Interviewer: The target is the TrpR like protein, YerC/YecD, from the Patescibacteria group.

Target sequence: MQVSKKNVNKQVEKRIFKSLYQVLADLKKPEEVKKFLDDVLSKTEKTVLAKRLGIAWYLNKKRSYDVIRQDLKVSSATIATVQSWLDKGGEGLNSAIKAIEADEWAGEMAAKVKKSVKQIFKK

Starting minibinder: PSEEEQIRNRAFARYLAKISRDLAEETRRRNPGLKGELDLVDAALERAGEDLDLVMAAHRVAISLLLQ

Predicted complex (target, then binder):
Amino acid sequence: MQVSKKNVNKQVEKRIFKSLYQVLADLKKPEEVKKFLDDVLSKTEKTVLAKRLGIAWYLNKKRSYDVIRQDLKVSSATIATVQSWLDKGGEGLNSAIKAIEADEWAGEMAAKVKKSVKQIFKK
Amino acid sequence: PSEEEQIRNRAFARYLAKISRDLAEETRRRNPGLKGELDLVDAALERAGEDLDLVMAAHRVAISLLLQ
């Protein structure tokens, strides 16, 4: 059975995306993710990704466009684009926002634990 | 536990594991005689991953060793 050149290219394309998603899922530590992204993305590309996530997080917190522009150095057009993605469901962004909120909460709780541990060392 | 609670628990486990490793390292410096016990704490933390119950158990052992 002869497979067209387009079909072979589509299978390769499918495989490289599957591998990309699987590699990202398997890199469990932020340091490992950073090393991978540093090797495959430019500084500008990484900044775009980080700013898009940051915009989504600020919008979830109901921050004004002025605050978002000032803090993240992004245009109103960029903010509107991310807002549009959230309005259209944004399931991936919503999951990421929940993870950020959980990390913030965990950091606050950990600060209390660290304070208690420091008291032990004072003795 | 809800999905949000599970996400929070995994996040806290990561932070607590870091605190516990730092605690074990400092305790090792203060009491070199506890190296074997503190190596077991490090191994328990590695095996615990993001399981909050297991991280908390290892953390309590590290605190107990520090207080000895």

Designer: Every structure and binding change here is a computational prediction rather than an observation.

Interviewer: How does the first candidate, I19Q+H59V, fare?

Designer: It greatly underperforms the starting design, our initial template, in silico. In helix 1, the binder's Ile19 lies against target Ala110 and Val113, while its His59, in helix 3, grazes target Val113 and Val117. The candidate cannot be placed reliably. Polar glutamine may suit that nonpolar patch poorly, but either edit could be responsible.

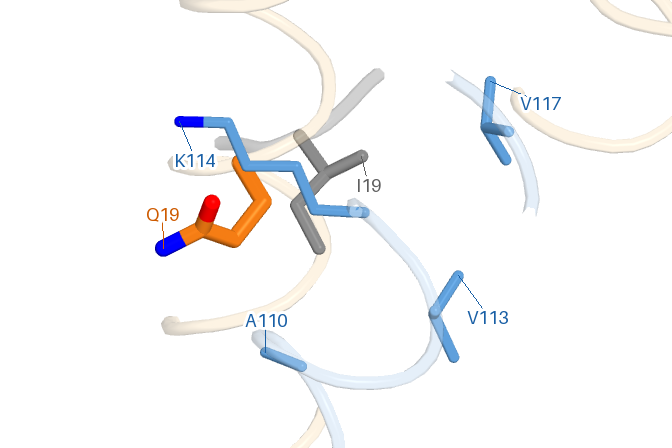
I19Q near target Ala110, Val113, Lys114 and Val117, with the old side chain gray, the new orange and target residues blue. Dashes in these pictures mark polar contacts in a single prediction; the discussion ignores those that don't recur across predictions.

Interviewer: What about Y15G?

Designer: It also underperforms by a wide margin. The helix 1 tyrosine hydrogen-bonds to target Asp103 and rests against it, Ala106, Gly107 and Ala110. With glycine, no dependable binding arrangement emerges. Those small target residues probably leave room that a large ring fills, and glycine may also loosen the helix.

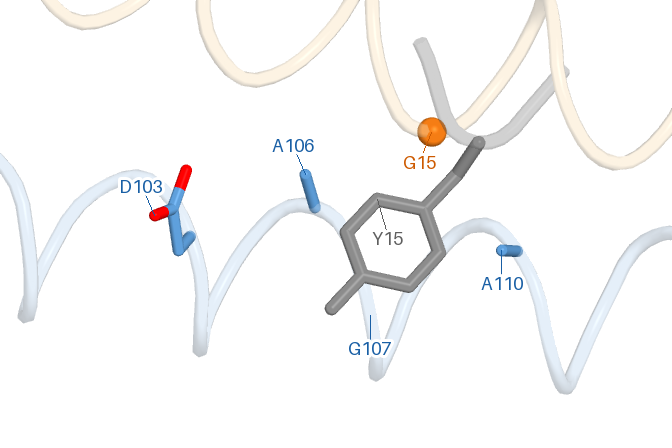
Y15G beside target Asp103, Ala106, Gly107 and Ala110.

Interviewer: And L23T+L40R?

Designer: This pair outperforms the template in silico and replaces it. The binder's Leu23, in helix 1, contacts target Phe121, whereas threonine reaches Val117 too, perhaps because its short, branched side chain fits closely there. Position 40, in helix 2, has no lasting target contact either way. Neither edit can take the credit alone.

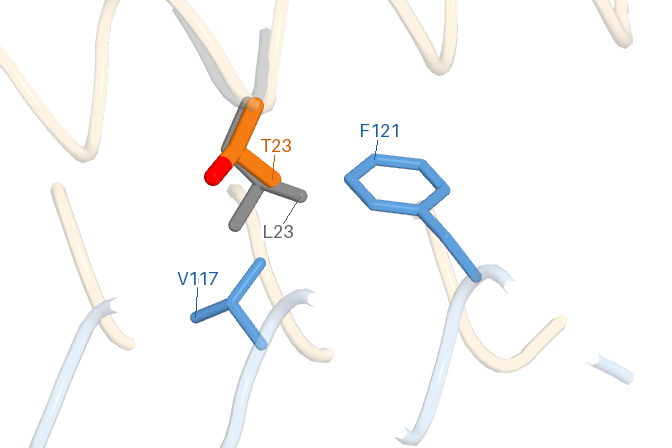
L23T with target Val117 and Phe121.

Interviewer: What happens with R30D+L66S?

Designer: The candidate underperforms badly. The binder's Arg30, in helix 1, leans on target Phe121 and hydrogen-bonds to its backbone, while Leu66, in helix 3, covers target Ile120 and Phe121. The short, polar replacements keep none of this, which probably explains the drop. Elsewhere, binder Ile63 gains target Val117, but losses include binder Arg14's salt bridge to target Asp103.

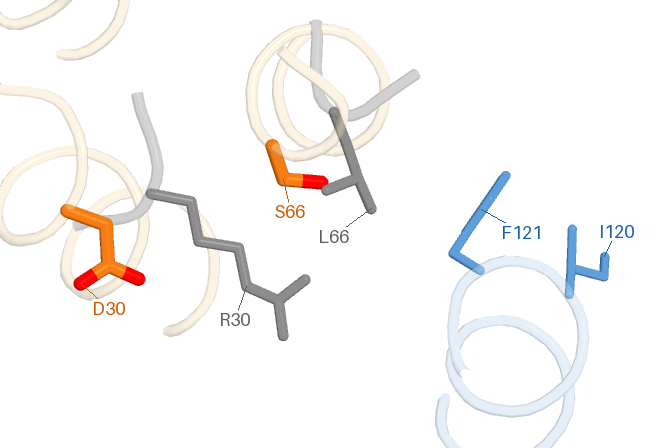
R30D+L66S near target Ile120 and Phe121.

Interviewer: How does R8W compare?

Designer: In silico, it heavily underperforms the template. The binder's Arg8, in helix 1, lies along target Ala102 and Trp105, and with tryptophan the binder's placement becomes uncertain. A rigid, bulky ring may not fit where a flexible chain does.

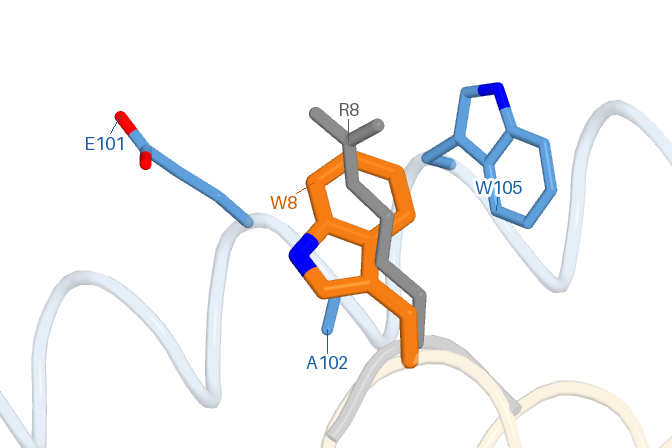
R8W beside target Glu101, Ala102 and Trp105.

Interviewer: What does K18E do?

Designer: It outperforms the template and is carried forward. Neither lysine nor glutamate at this helix 1 position touches the target consistently, so contacts don't explain the predicted gain. Reversing the charge might improve longer-range electrostatics.

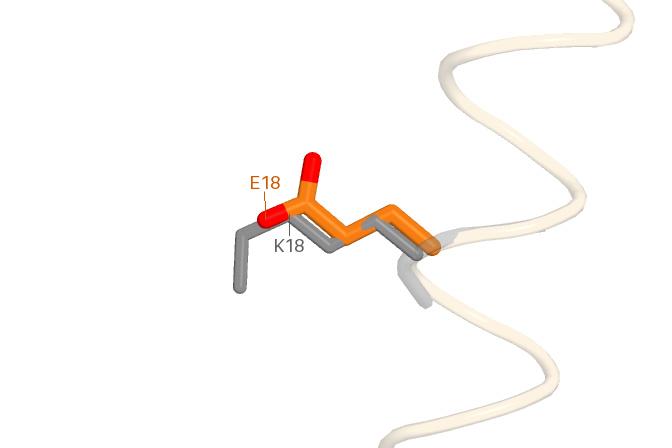
K18E, with no target residue close enough to draw.

Interviewer: And F12L+D22A, both in helix 1?

Designer: That candidate underperforms. The binder's Phe12 spans target Trp105, Met109 and Ala110; leucine keeps Trp105 and picks up Ala106 but loses the others. Binder position 22 only brushes target Phe121, before and after. Leucine's shorter reach is a plausible cause, though D22A may contribute.

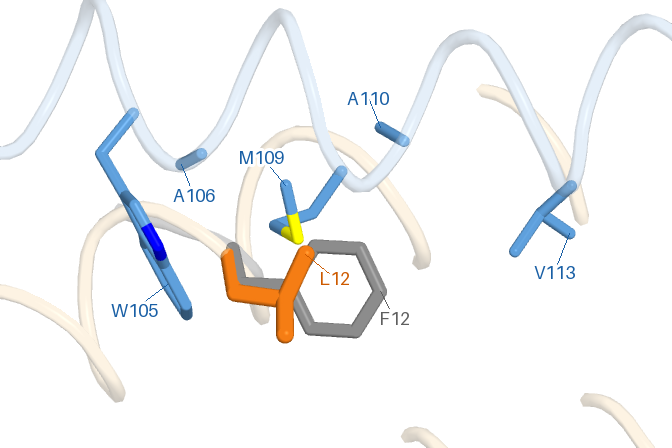
F12L among target Trp105, Ala106, Met109, Ala110 and Val113.

Interviewer: How about I7L?

Designer: It outperforms in silico and becomes the template. Near the start of helix 1, isoleucine meets target Ala102, while leucine meets target Lys98 instead. The binder's Ala11 also eases off Ala102. Leucine generally favors helices more than isoleucine does, and may sit well against lysine's hydrocarbon stem.

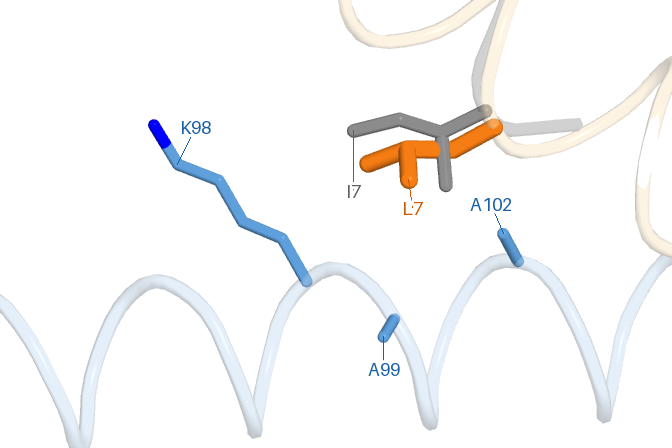
I7L with target Lys98, Ala99 and Ala102.

Interviewer: What comes of A11T, one turn along?

Designer: It underperforms the template. Alanine only skims target Ala102, Asp103 and Ala106, while threonine presses against them. Neighboring binder residues gain contacts too, but binder Arg14 loses its salt bridge to Asp103. The added packing may not make up for that bridge, or for threonine's weaker preference for helices.

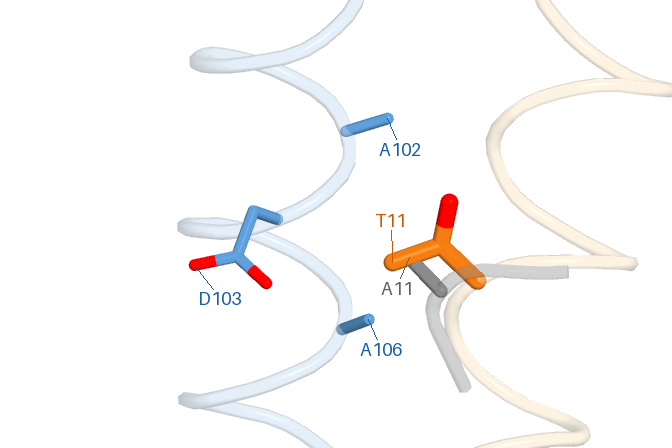
A11T facing target Ala102, Asp103 and Ala106.

Interviewer: And A11P+E26N?

Designer: Together they underperform severely in silico. Proline sits more firmly than alanine against target Asp103 and Ala106, and binder position 26, later in helix 1, keeps its contact with target Phe121. I suspect proline, which lacks the backbone hydrogen a helix needs, though this pair alone cannot show that.

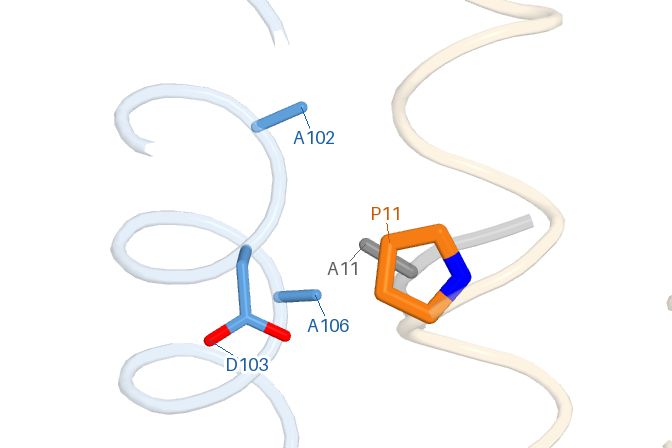
A11P facing target Ala102, Asp103 and Ala106.

Interviewer: Where does F12G land?

Designer: It underperforms the template. Here the phenylalanine covers target Met109, Ala110 and Val113, whereas glycine scarcely reaches target Ala106. A salt bridge appears between binder Glu3 and target Lys98, but apparently cannot replace the lost hydrophobic contact.

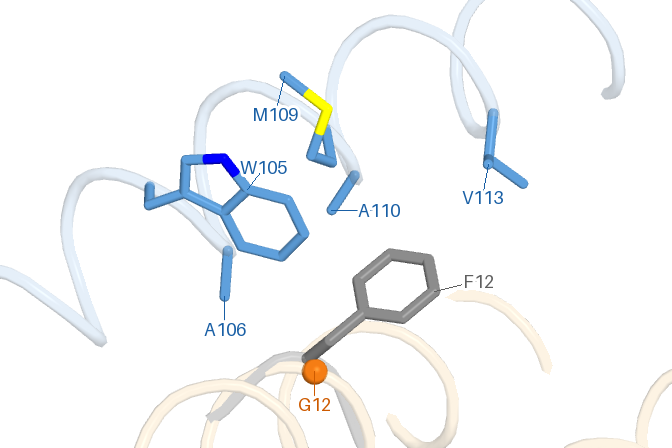
F12G near target Trp105, Ala106, Met109, Ala110 and Val113.

Interviewer: What about E26N by itself?

Designer: It roughly matches the template in silico and is not kept. Asparagine rests on target Phe121 as glutamate does, and binder Thr23 regains contact with target Val117 and Phe121. The negative charge seems dispensable, which points to proline as the trouble in A11P+E26N.

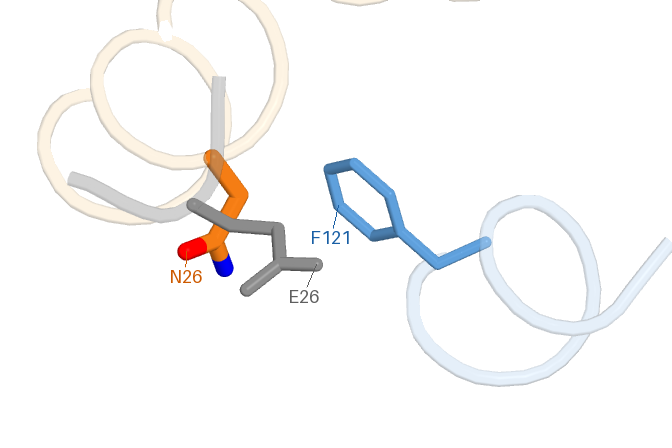
E26N beside target Phe121.

Interviewer: How does R8E+E26D do?

Designer: It underperforms by a large margin. Binder position 8 still meets target Ala102 and Trp105, and position 26 still meets target Phe121, but binder Arg30 loses its hydrogen bond to Phe121's backbone. That loss could matter, as could a negative charge beside the electron-rich tryptophan ring; the edits' effects cannot be separated.

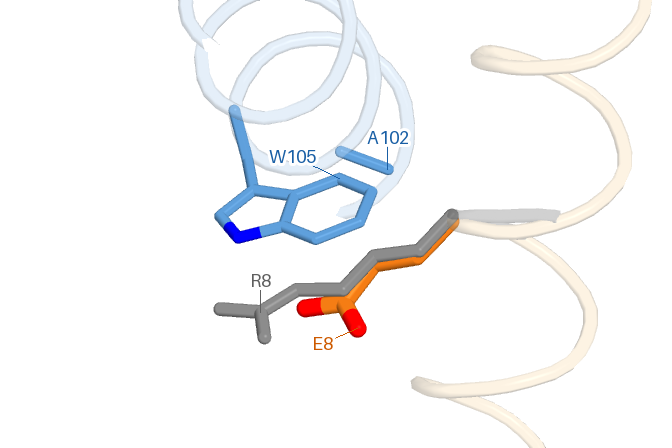
R8E with target Ala102 and Trp105.

Interviewer: And R30P?

Designer: This candidate sharply underperforms in silico. Arginine holds target Phe121 through packing and a backbone hydrogen bond, while the proline version yields no trustworthy complex. Proline cannot donate that bond and probably distorts the end of helix 1.

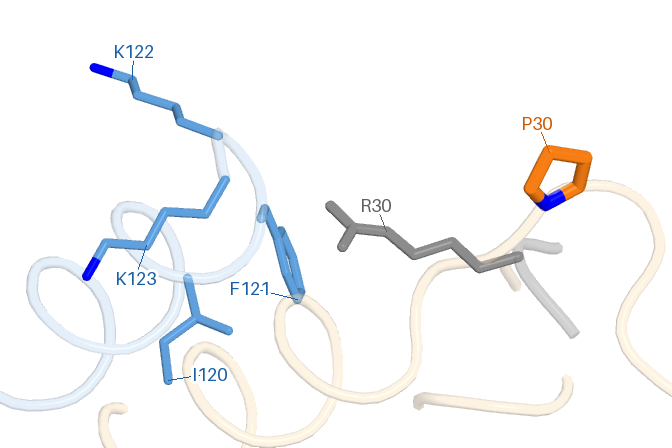
R30P laid onto the earlier design's pose, near target Ile120, Phe121, Lys122 and Lys123.

Interviewer: What is the result for F12I+R30M?

Designer: It greatly underperforms the template. Isoleucine contacts target Ala106 in place of Met109, Ala110 and Val113. Methionine stays against target Phe121, but its side chain cannot donate arginine's hydrogen bond. Both losses plausibly contribute, suggesting that hydrophobic character alone is not enough.

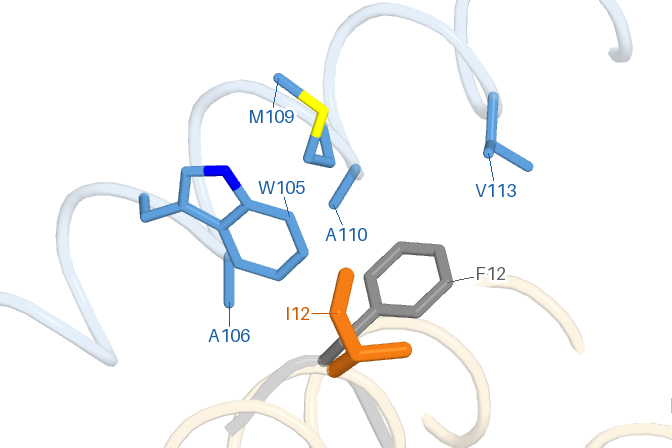
F12I among target Trp105, Ala106, Met109, Ala110 and Val113.

Interviewer: And R8I?

Designer: In silico it underperforms, so the template stands. Isoleucine touches target Ala102 and Trp105 just as arginine does, leaving the contacts uninformative. Considering tryptophan and glutamate as well, I infer that this site prefers a flexible, positively charged chain beside the target's aromatic ring.

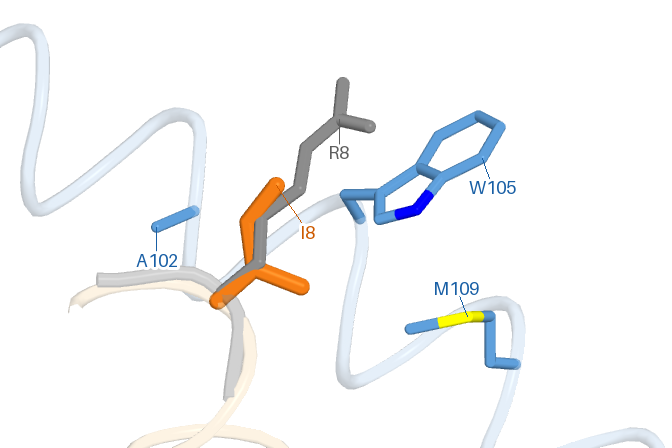
R8I near target Ala102, Trp105 and Met109.

Interviewer: Which design comes out best overall?

Designer: The one carrying I7L+K18E+L23T+L40R, which far outperforms the start in silico and has a confidently predicted interface.

Its sequence: PSEEEQLRNRAFARYLAEISRDTAEETRRRNPGLKGELDRVDAALERAGEDLDLVMAAHRVAISLLLQ

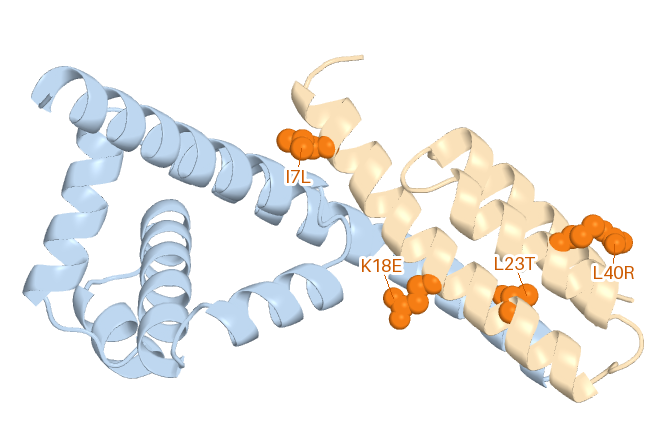
The final complex, with the target pale blue, the binder pale orange and side chains that differ from the start as orange spheres.

Interviewer: What does this target want from a binder?

Designer: The predictions favor a long helix laid along the target's largely nonpolar helical face. In the middle, the binder's aromatic Phe12 and Tyr15 and aliphatic Ile19 cover the area around target Ala110, while its Tyr15 and Arg14 give target Asp103 polar partners. At one end, they favor leucine at position 7 against target Lys98 and arginine at 8 beside target Trp105. At the other, binder Arg30 bonds to the backbone of target Phe121, and the binder's Leu66 and Leu67 cover target Ile120.

They also favor a small alanine at binder position 11, glutamate at 18, and Thr23 together with Arg40, while position 26 tolerates asparagine. They count against proline in helix 1, smaller replacements for the aromatic residues, short polar residues at positions 30 and 66 together, and extra packing that comes at the cost of the salt bridge to target Asp103.